Designing a minibinder against a Bro-N domain-containing protein

The binder covers a surface of its target, a Bro-N domain-containing protein, that runs from an exposed strand edge and an acidic loop to a helical patch rich in aromatic and aliphatic side chains. The 77-residue minibinder pairs its own strand with that edge and lays two helices across the rest.

Target sequence: MNELKLFENRQIRSTWDDEKEEWFFSIVDIVGALTESSNPRRYWSDLKRKITDEESGIELYEKIVQLKMQSSNGKFYSTDAADMAGIFRIIQSIPSPKAEPFKLWL

Starting binder: DETIIVDIPSDNAEDIARFLLYMSEQAEPRLEERLERAEEEGDPEEARRIREKLRKNDKLMRLFIEMLRREEERERQ

Backbone model:
Amino acid sequence: MNELKLFENRQIRSTWDDEKEEWFFSIVDIVGALTESSNPRRYWSDLKRKITDEESGIELYEKIVQLKMQSSNGKFYSTDAADMAGIFRIIQSIPSPKAEPFKLWL
Amino acid sequence: DETIIVDIPSDNAEDIARFLLYMSEQAEPRLEERLERAEEEGDPEEARRIREKLRKNDKLMRLFIEMLRREEERERQ
Repeated sequence: MNELKLFENRQIRSTWDDEKEEWFFSIVDIVGALTESSNPRRYWSDLKRKITDEESGIELYEKIVQLKMQSSNGKFYSTDAADMAGIFRIIQSIPSPKAEPFKLWL
Repeated sequence: DETIIVDIPSDNAEDIARFLLYMSEQAEPRLEERLERAEEEGDPEEARRIREKLRKNDKLMRLFIEMLRREEERERQ
């Protein structure tokens, strides 16, 4: 079995919030897809702190919400999430080569 | 609230952009249905609010489309 094939798929947890009329996405899942990190949760935790340390990042930090999202075991856990615009801005803060194509549009 | 798990075929920027474009496309009919309802009920403030959401969504879709177009050209070099 090819190990590269086992890592070809990424799962992005997403939910439509009827009240806000927005898609919300798990930030850890997005970060995991755009970085080489073996620990996306730790990577996101560090990035979240960096965002709050920058003056321009305070507005972005306030757009991060906690949503209960289904994990692989079927149970729902509190997860940092953001809408589409927030996700795009978070990607701008990722210092990974995989995120560079998103940065060229600013 | 339902969680949707979306499988993407790889972990590169193009596939993430395609995923985000796809999700933006799925938002459009939901917002259009609500706009139609607001117009039928004669609620111009709600209709204006939803039209603004549609405009912002369209802007994001166009951004992802252009990003994908540029990446395809870059790969062909």

All structures and changes in binding described here are computed predictions, and none has been measured. Each candidate is made from the running best, initially the starting binder, and compared with it. Mutations are always in the binder and are spelled out in full; three-letter names such as Trp16 denote the target's residues unless assigned to the binder.

1. Leucine 31, in the binder's first helix, rests against the target's Trp16 and Glu21. What follows from changing leucine 31 to asparagine? Prediction: The modelled interaction gets weaker, and the mutation is dropped. Asparagine only grazes those residues, suggesting that a small polar side chain covers the tryptophan ring poorly.

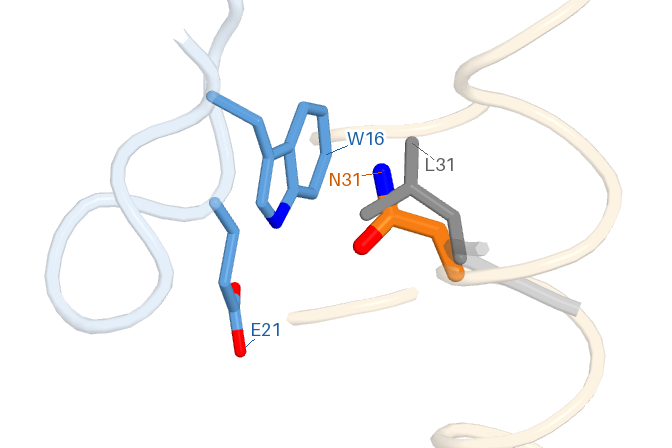
Leucine 31 to asparagine, with the old side chain gray, the new one orange, and the target's Trp16 and Glu21 blue. Each close-up shows one of several predicted models, with close polar atoms joined by dashes; the discussion ignores those that don't recur across predictions.

2. In the binder's strand, isoleucine 4 pairs its backbone with Ser14 and leans on Trp23. Does changing isoleucine 4 to valine matter? Prediction: Predicted affinity is about level, so the running best stands. Valine keeps both interactions, and the missing carbon apparently contributes little.

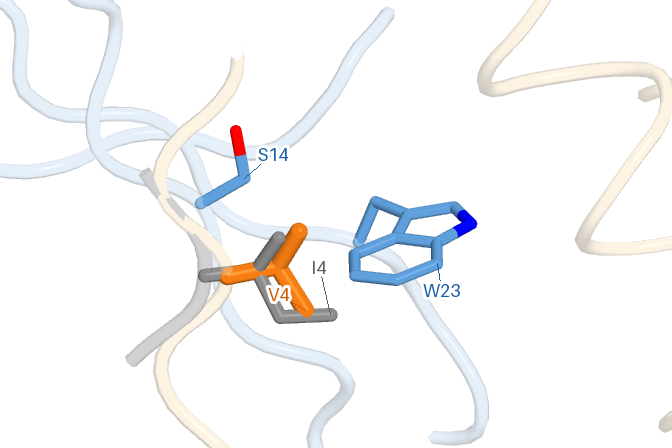
Isoleucine 4 to valine, beside the target's Ser14 and Trp23.

3. This candidate changes isoleucine 16 to methionine, leucine 31 to alanine, lysine 53 to histidine and glutamate 71 to serine. In the first helix, the isoleucine meets Ala33, Leu34 and Phe102, and the leucine Trp16 and Glu21. In the second, the lysine forms a salt bridge with Glu22 and the glutamate touches Pro101. How does it fare? Prediction: Predicted affinity falls sharply, and nothing is kept. Methionine trades Ala33 for Ile30, histidine replaces the salt bridge with a hydrogen bond, and alanine and serine largely lose contact. Uncovering Trp16 probably contributes, though the effects cannot be separated.

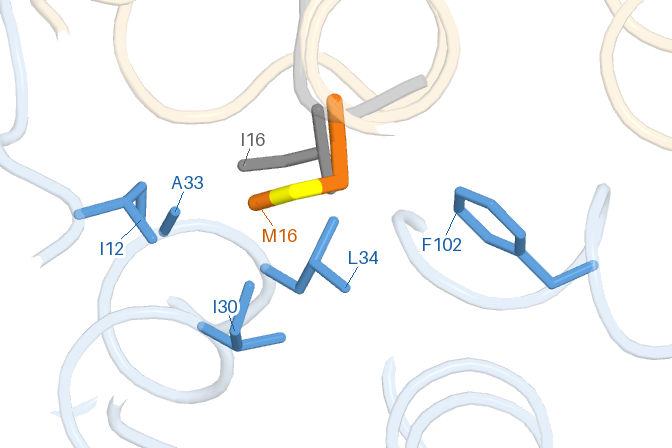
Isoleucine 16 to methionine, among the target's Ile30, Ala33, Leu34 and Phe102.

4. What about isoleucine 4 to leucine, at the strand position that meets Ser14 and Trp23? Prediction: The modelled interaction hardly changes, and isoleucine stays. Leucine preserves the backbone pairing and the ring contact, so this site seems to accept several aliphatic shapes.

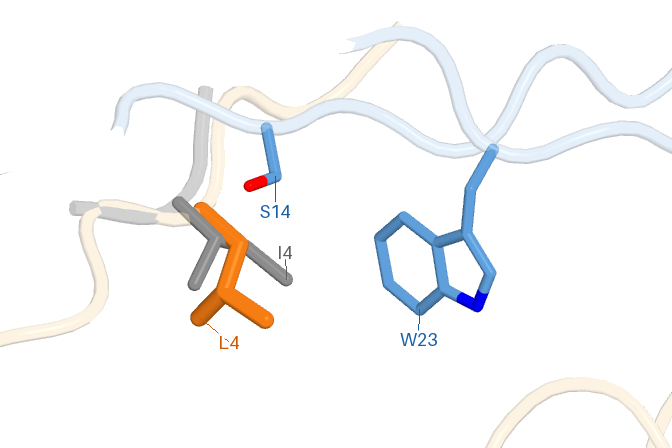
Isoleucine 4 to leucine, with the target's Ser14 and Trp23.

5. Methionine 67, in the second helix, lies against Pro101, Phe102 and Trp105. What is the effect of methionine 67 to isoleucine? Prediction: The modelled interface improves, making this the running best. Of those partners, isoleucine retains only Phe102, so the contacts do not explain the gain. A stiffer hydrophobic side chain may lose less freedom on binding.

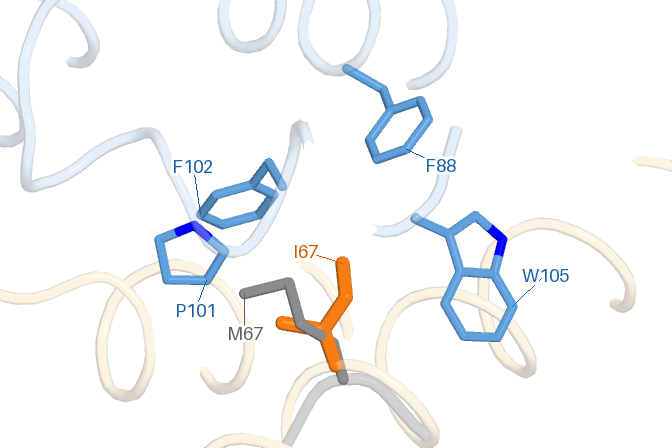
Methionine 67 to isoleucine, near the target's Phe88, Pro101, Phe102 and Trp105.

6. Valine 6 pairs its backbone with Ile12, while leucine 31 touches Trp16 and Glu21. What comes of valine 6 to isoleucine with leucine 31 to tyrosine? Prediction: The candidate is predicted to bind about as well, and is not adopted. Tyrosine keeps both partners and hydrogen-bonds to Glu22 and the Glu21 backbone, but isoleucine loses the strand pairing at its position. A gain and a loss may cancel.

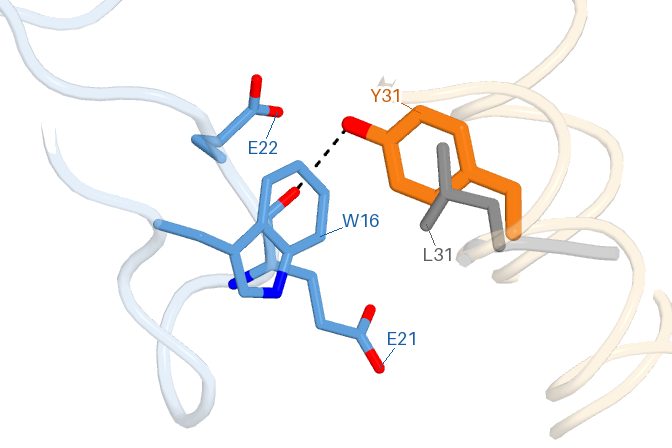
Leucine 31 to tyrosine, beside the target's Trp16, Glu21 and Glu22.

7. Threonine 3 touches Arg13, isoleucine 4 and glutamine 26 meet Trp23, and glutamate 66 lies on Trp105. What happens on changing threonine 3 to glutamine, isoleucine 4 to valine, glutamine 26 to asparagine and glutamate 66 to proline? Prediction: The modelled interface deteriorates, and the set is discarded. Glutamine hydrogen-bonds to the Lys68 backbone and asparagine to Trp23, while valine keeps the existing contacts. Binder positions 63 and 66 both lose Trp105, plausibly because proline distorts the second helix.

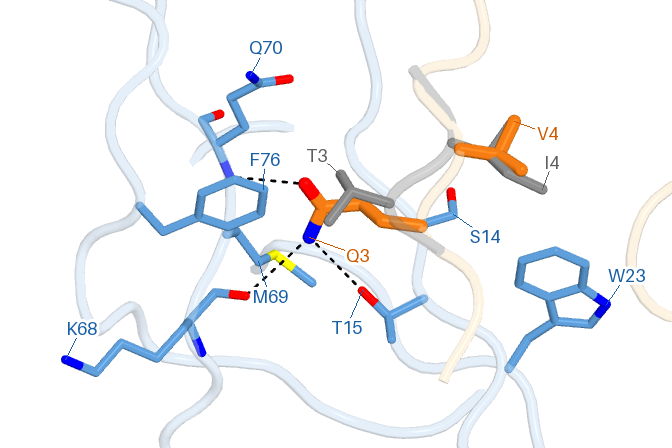
Threonine 3 to glutamine and isoleucine 4 to valine, near the target's Ser14, Trp23 and Lys68.

8. Late in the second helix, arginine 70 rests on Trp105. What does arginine 70 to tyrosine do? Prediction: There is little change in predicted affinity, and arginine remains. Tyrosine reaches Leu104 as well as Trp105, but its ring may simply replace packing that arginine's long chain already supplies.

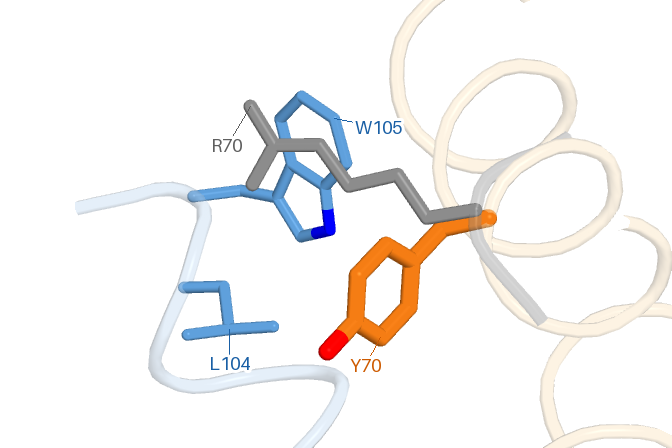
Arginine 70 to tyrosine, with the target's Leu104 and Trp105.

9. In the first helix, leucine 20 sits among Phe25, Met84 and Ile87, leucine 31 covers Trp16, and arginine 34 forms a salt bridge with Glu21; in the second, glutamate 66 touches Trp105. What follows from leucine 20 to asparagine, leucine 31 to aspartate, arginine 34 to tyrosine and glutamate 66 to leucine? Prediction: This candidate is predicted to bind far worse and is dropped. It cannot be placed reliably on the target, so its contacts are unknown. Likely liabilities are a polar group in a hydrophobic site and a more negative surface facing the acidic loop.

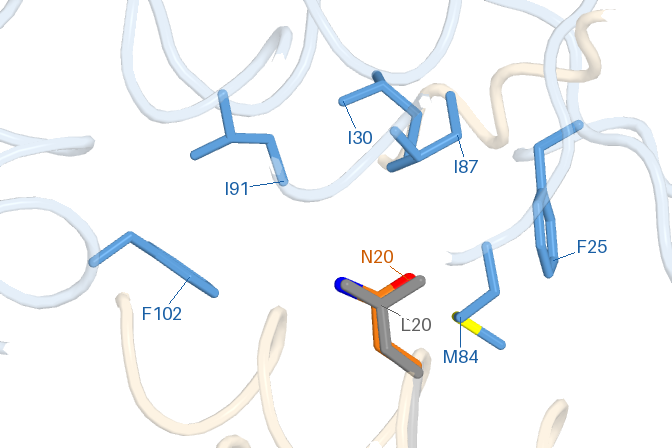
Leucine 20 to asparagine, superimposed on the earlier design's pose near the target's Phe25, Met84 and Ile87.

10. Serine 10, in the loop after the strand, only brushes Arg10, while leucine 63 in the second helix meets Phe88 and Trp105. How does serine 10 to alanine with leucine 63 to isoleucine fare? Prediction: Predicted affinity rises, and both mutations join the running best. Alanine nestles against Arg10 and Ala33, its backbone hydrogen-bonding to Lys98, while isoleucine keeps both aromatic partners. A better-seated loop could be the reason, but neither mutation is tested alone.

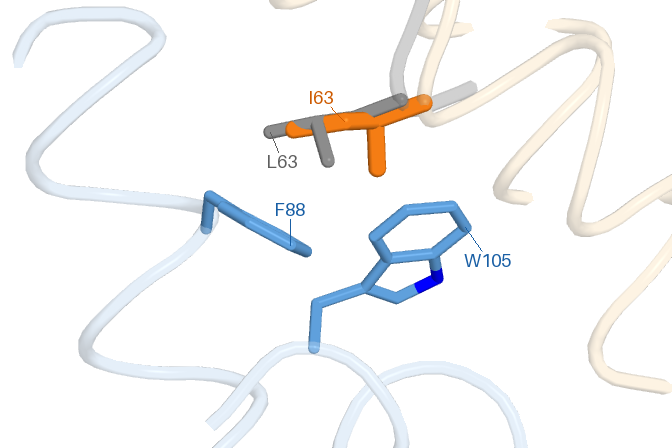
Leucine 63 to isoleucine, beside the target's Phe88 and Trp105.

11. Aspartate 11 in the loop grazes Lys98, and arginine 34 engages Asp18 and Glu21. In the second helix, leucine 60 touches Met84 and Ala85, and phenylalanine 64 touches Met84 and Phe88. What results from aspartate 11 to asparagine, arginine 34 to serine, leucine 60 to arginine and phenylalanine 64 to tyrosine? Prediction: The modelled interaction holds roughly steady, and the running best is unchanged. Asparagine stays peripheral, serine hydrogen-bonds to Glu21, arginine retains Met84, and tyrosine preserves the ring's contacts. The lost salt bridge to Glu21 appears dispensable in this combination.

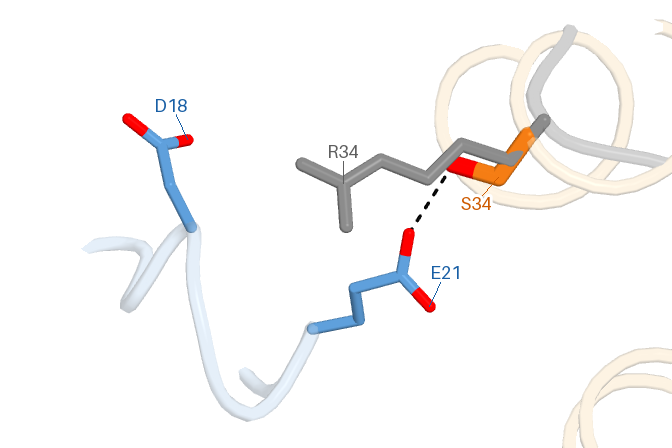
Arginine 34 to serine, with the target's Asp18 and Glu21.

12. Aspartate 1 lies near the similarly charged Asp17, threonine 3 touches Arg13, Met69 and Gln70, isoleucine 4 meets Ser14 and Trp23, and glutamate 71 rests on Pro101. What about aspartate 1 to asparagine, threonine 3 to glutamine, isoleucine 4 to valine and glutamate 71 to leucine? Prediction: Predicted binding is much the same, so none is carried forward. Asparagine and glutamine hydrogen-bond to the backbones of Asp18 and Gln70 respectively, and the other two keep their partners. Lost packing along the strand may offset the relief of charge repulsion.

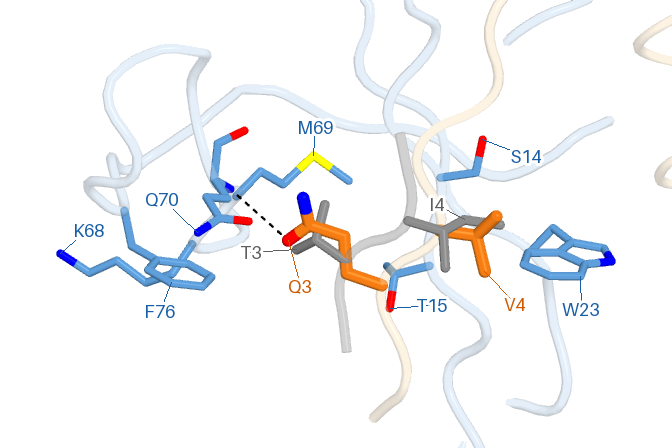
Threonine 3 to glutamine and isoleucine 4 to valine, near the target's Ser14, Trp23, Met69 and Gln70.

13. Aspartate 1 still neighbours Asp17 and threonine 3 still meets Arg13, Met69 and Gln70; glutamine 26 touches Trp23, and leucine 60 touches Met84 and Ala85. What comes of aspartate 1 to asparagine, threonine 3 to glutamine, glutamine 26 to aspartate and leucine 60 to histidine? Prediction: The modelled interaction gets stronger, and all four enter the running best. Asparagine hydrogen-bonds to the Asp18 backbone, glutamine lies on Met69, aspartate gains a hydrogen bond to Trp23, and histidine keeps leucine's partners. The binder's Glu2 now pairs its backbone with Trp16. Extended pairing and the bond to Trp23 may both help; the first two mutations also appear in candidate 12, so they do not guarantee a gain.

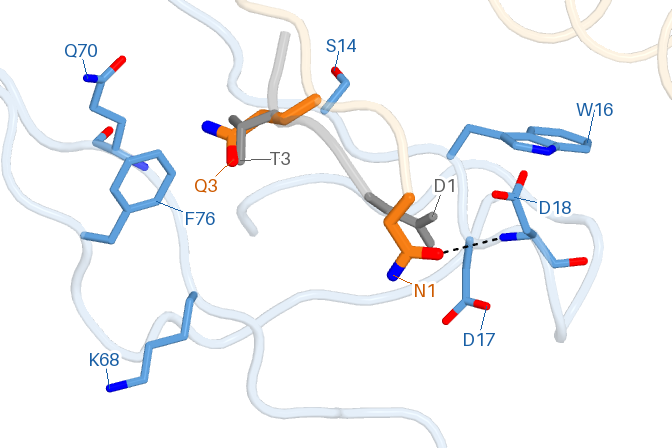
Threonine 3 to glutamine and aspartate 1 to asparagine, near the target's Trp16, Asp17, Asp18 and Gln70.

14. Alanine 10 contacts Arg10, Ala33 and Lys98, and isoleucine 63 meets Phe88 and Trp105. What is the effect of alanine 10 to glutamate with isoleucine 63 to threonine? Prediction: Predicted affinity scarcely moves, and the running best stands. Glutamate makes no lasting contact, but the binder's Asp11 takes over Ala33 and Lys98, which may compensate. Threonine, branched like isoleucine, keeps both aromatic partners.

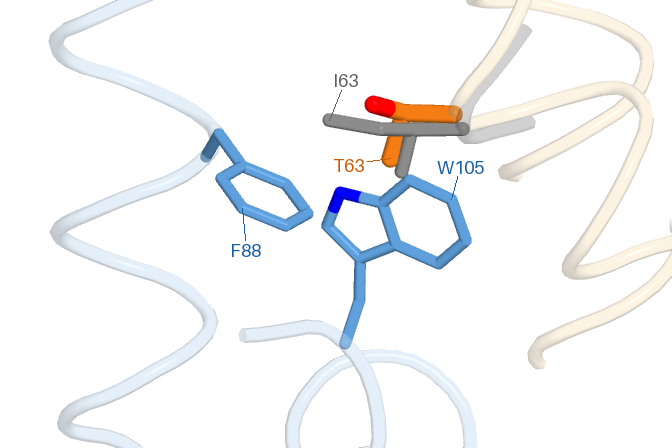
Isoleucine 63 to threonine, with the target's Phe88 and Trp105.

15. Along the first helix, isoleucine 16 meets Ala33, Leu34 and Phe102, and methionine 23 lies against Trp23 and Phe25. How does isoleucine 16 to leucine with methionine 23 to alanine fare? Prediction: The candidate is predicted to bind worse and is set aside. Leucine exchanges Ala33 for Ile12, while alanine still touches both rings and adds a backbone hydrogen bond to Trp23. Alanine probably fills the space less well, though leucine's different shape could also matter.

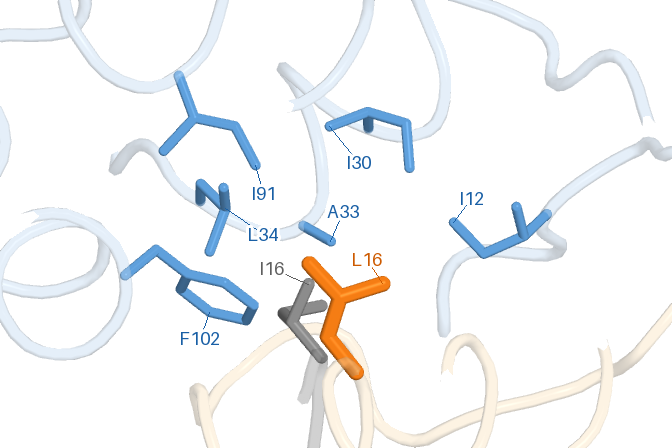
Isoleucine 16 to leucine, among the target's Ile12, Ala33, Leu34 and Phe102.

16. Asparagine 12 in the loop skims Lys98, and serine 24 in the first helix skims Met84; methionine 23 covers Trp23 and Phe25, and glutamate 71 touches Pro101. What follows from asparagine 12 to glutamine, methionine 23 to threonine, serine 24 to aspartate and glutamate 71 to aspartate? Prediction: The modelled interface deteriorates, and none is kept. Binder positions 12 and 24 remain marginal, and 71 loses Pro101. Threonine contacts both rings, but, as with alanine, a shorter side chain here may cover them inadequately.

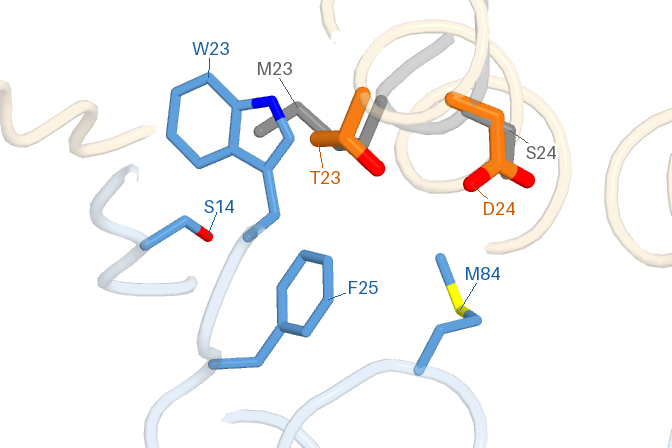
Methionine 23 to threonine and serine 24 to aspartate, near the target's Trp23, Phe25 and Met84.

17. Isoleucine 5 in the strand touches Gln11 and Arg13, leucine 31 meets Trp16, arginine 70 meets Leu104, and glutamate 71 meets Pro101. What results from isoleucine 5 to leucine, leucine 31 to phenylalanine, arginine 70 to glutamate and glutamate 71 to methionine? Prediction: Predicted affinity falls, leaving the running best in place. Leucine adds the target's Leu6, phenylalanine adds Glu21 and methionine keeps Pro101, but glutamate loses Leu104. Hydrogen bonds from the binder's Ala10 to Lys98 and from its Arg34 to the Asp18 backbone also disappear. These losses may outweigh the added packing.

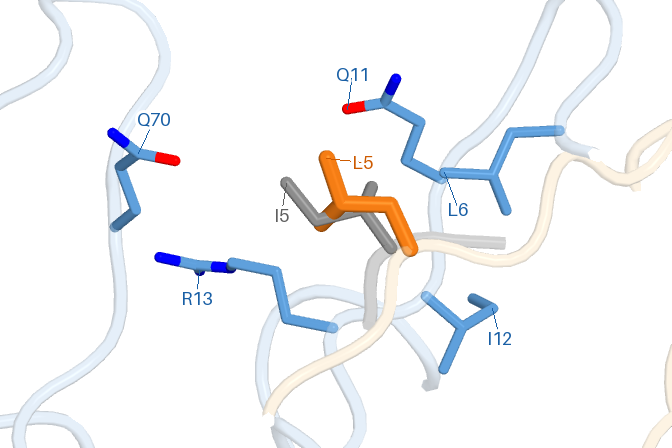
Isoleucine 5 to leucine, beside the target's Leu6, Gln11 and Arg13.

The best design overall is candidate 13, which is predicted to bind far better than the starting binder. It carries aspartate 1 to asparagine, threonine 3 to glutamine, serine 10 to alanine, glutamine 26 to aspartate, leucine 60 to histidine, leucine 63 to isoleucine and methionine 67 to isoleucine.

Final binder: NEQIIVDIPADNAEDIARFLLYMSEDAEPRLEERLERAEEEGDPEEARRIREKLRKNDKHMRIFIEILRREEERERQ

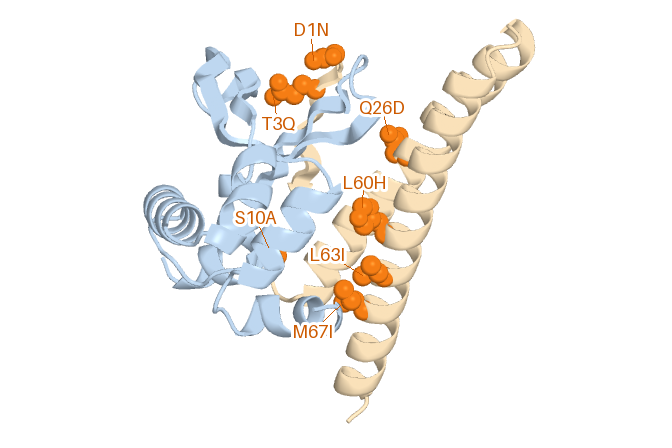
The whole final complex, with the target pale blue, the binder pale orange, and side chains that differ from the start as orange spheres.

The predictions favor a binder whose strand pairs, through the backbone at positions 2, 4, 6 and 8, with the target's Trp16, Ser14, Ile12 and Arg10. Isoleucine, valine and leucine all serve at position 4. In the first helix, they favor substantial hydrophobic side chains at 16, 19, 20 and 23, against the surface formed by Ile12, Trp23, Phe25, Leu34, Met84 and Phe102, and enough bulk at 31 to cover Trp16. In the second helix, a branched side chain at 63, an aromatic one at 64 and isoleucine at 67 cover Met84, Phe88, Phe102 and Trp105.

Isoleucine 67 is the only predicted gain traced to a single mutation. A neutral side chain at binder position 1, alanine at 10 and a hydrogen-bond acceptor at 26 are favored only as parts of combinations, and position 60 appears tolerant. The predictions argue most directly against a small polar residue at 31. On the less certain evidence of grouped mutations, they also discourage shortening methionine 23, making position 20 polar, putting proline in the second helix and turning negative charge toward the target's acidic loop.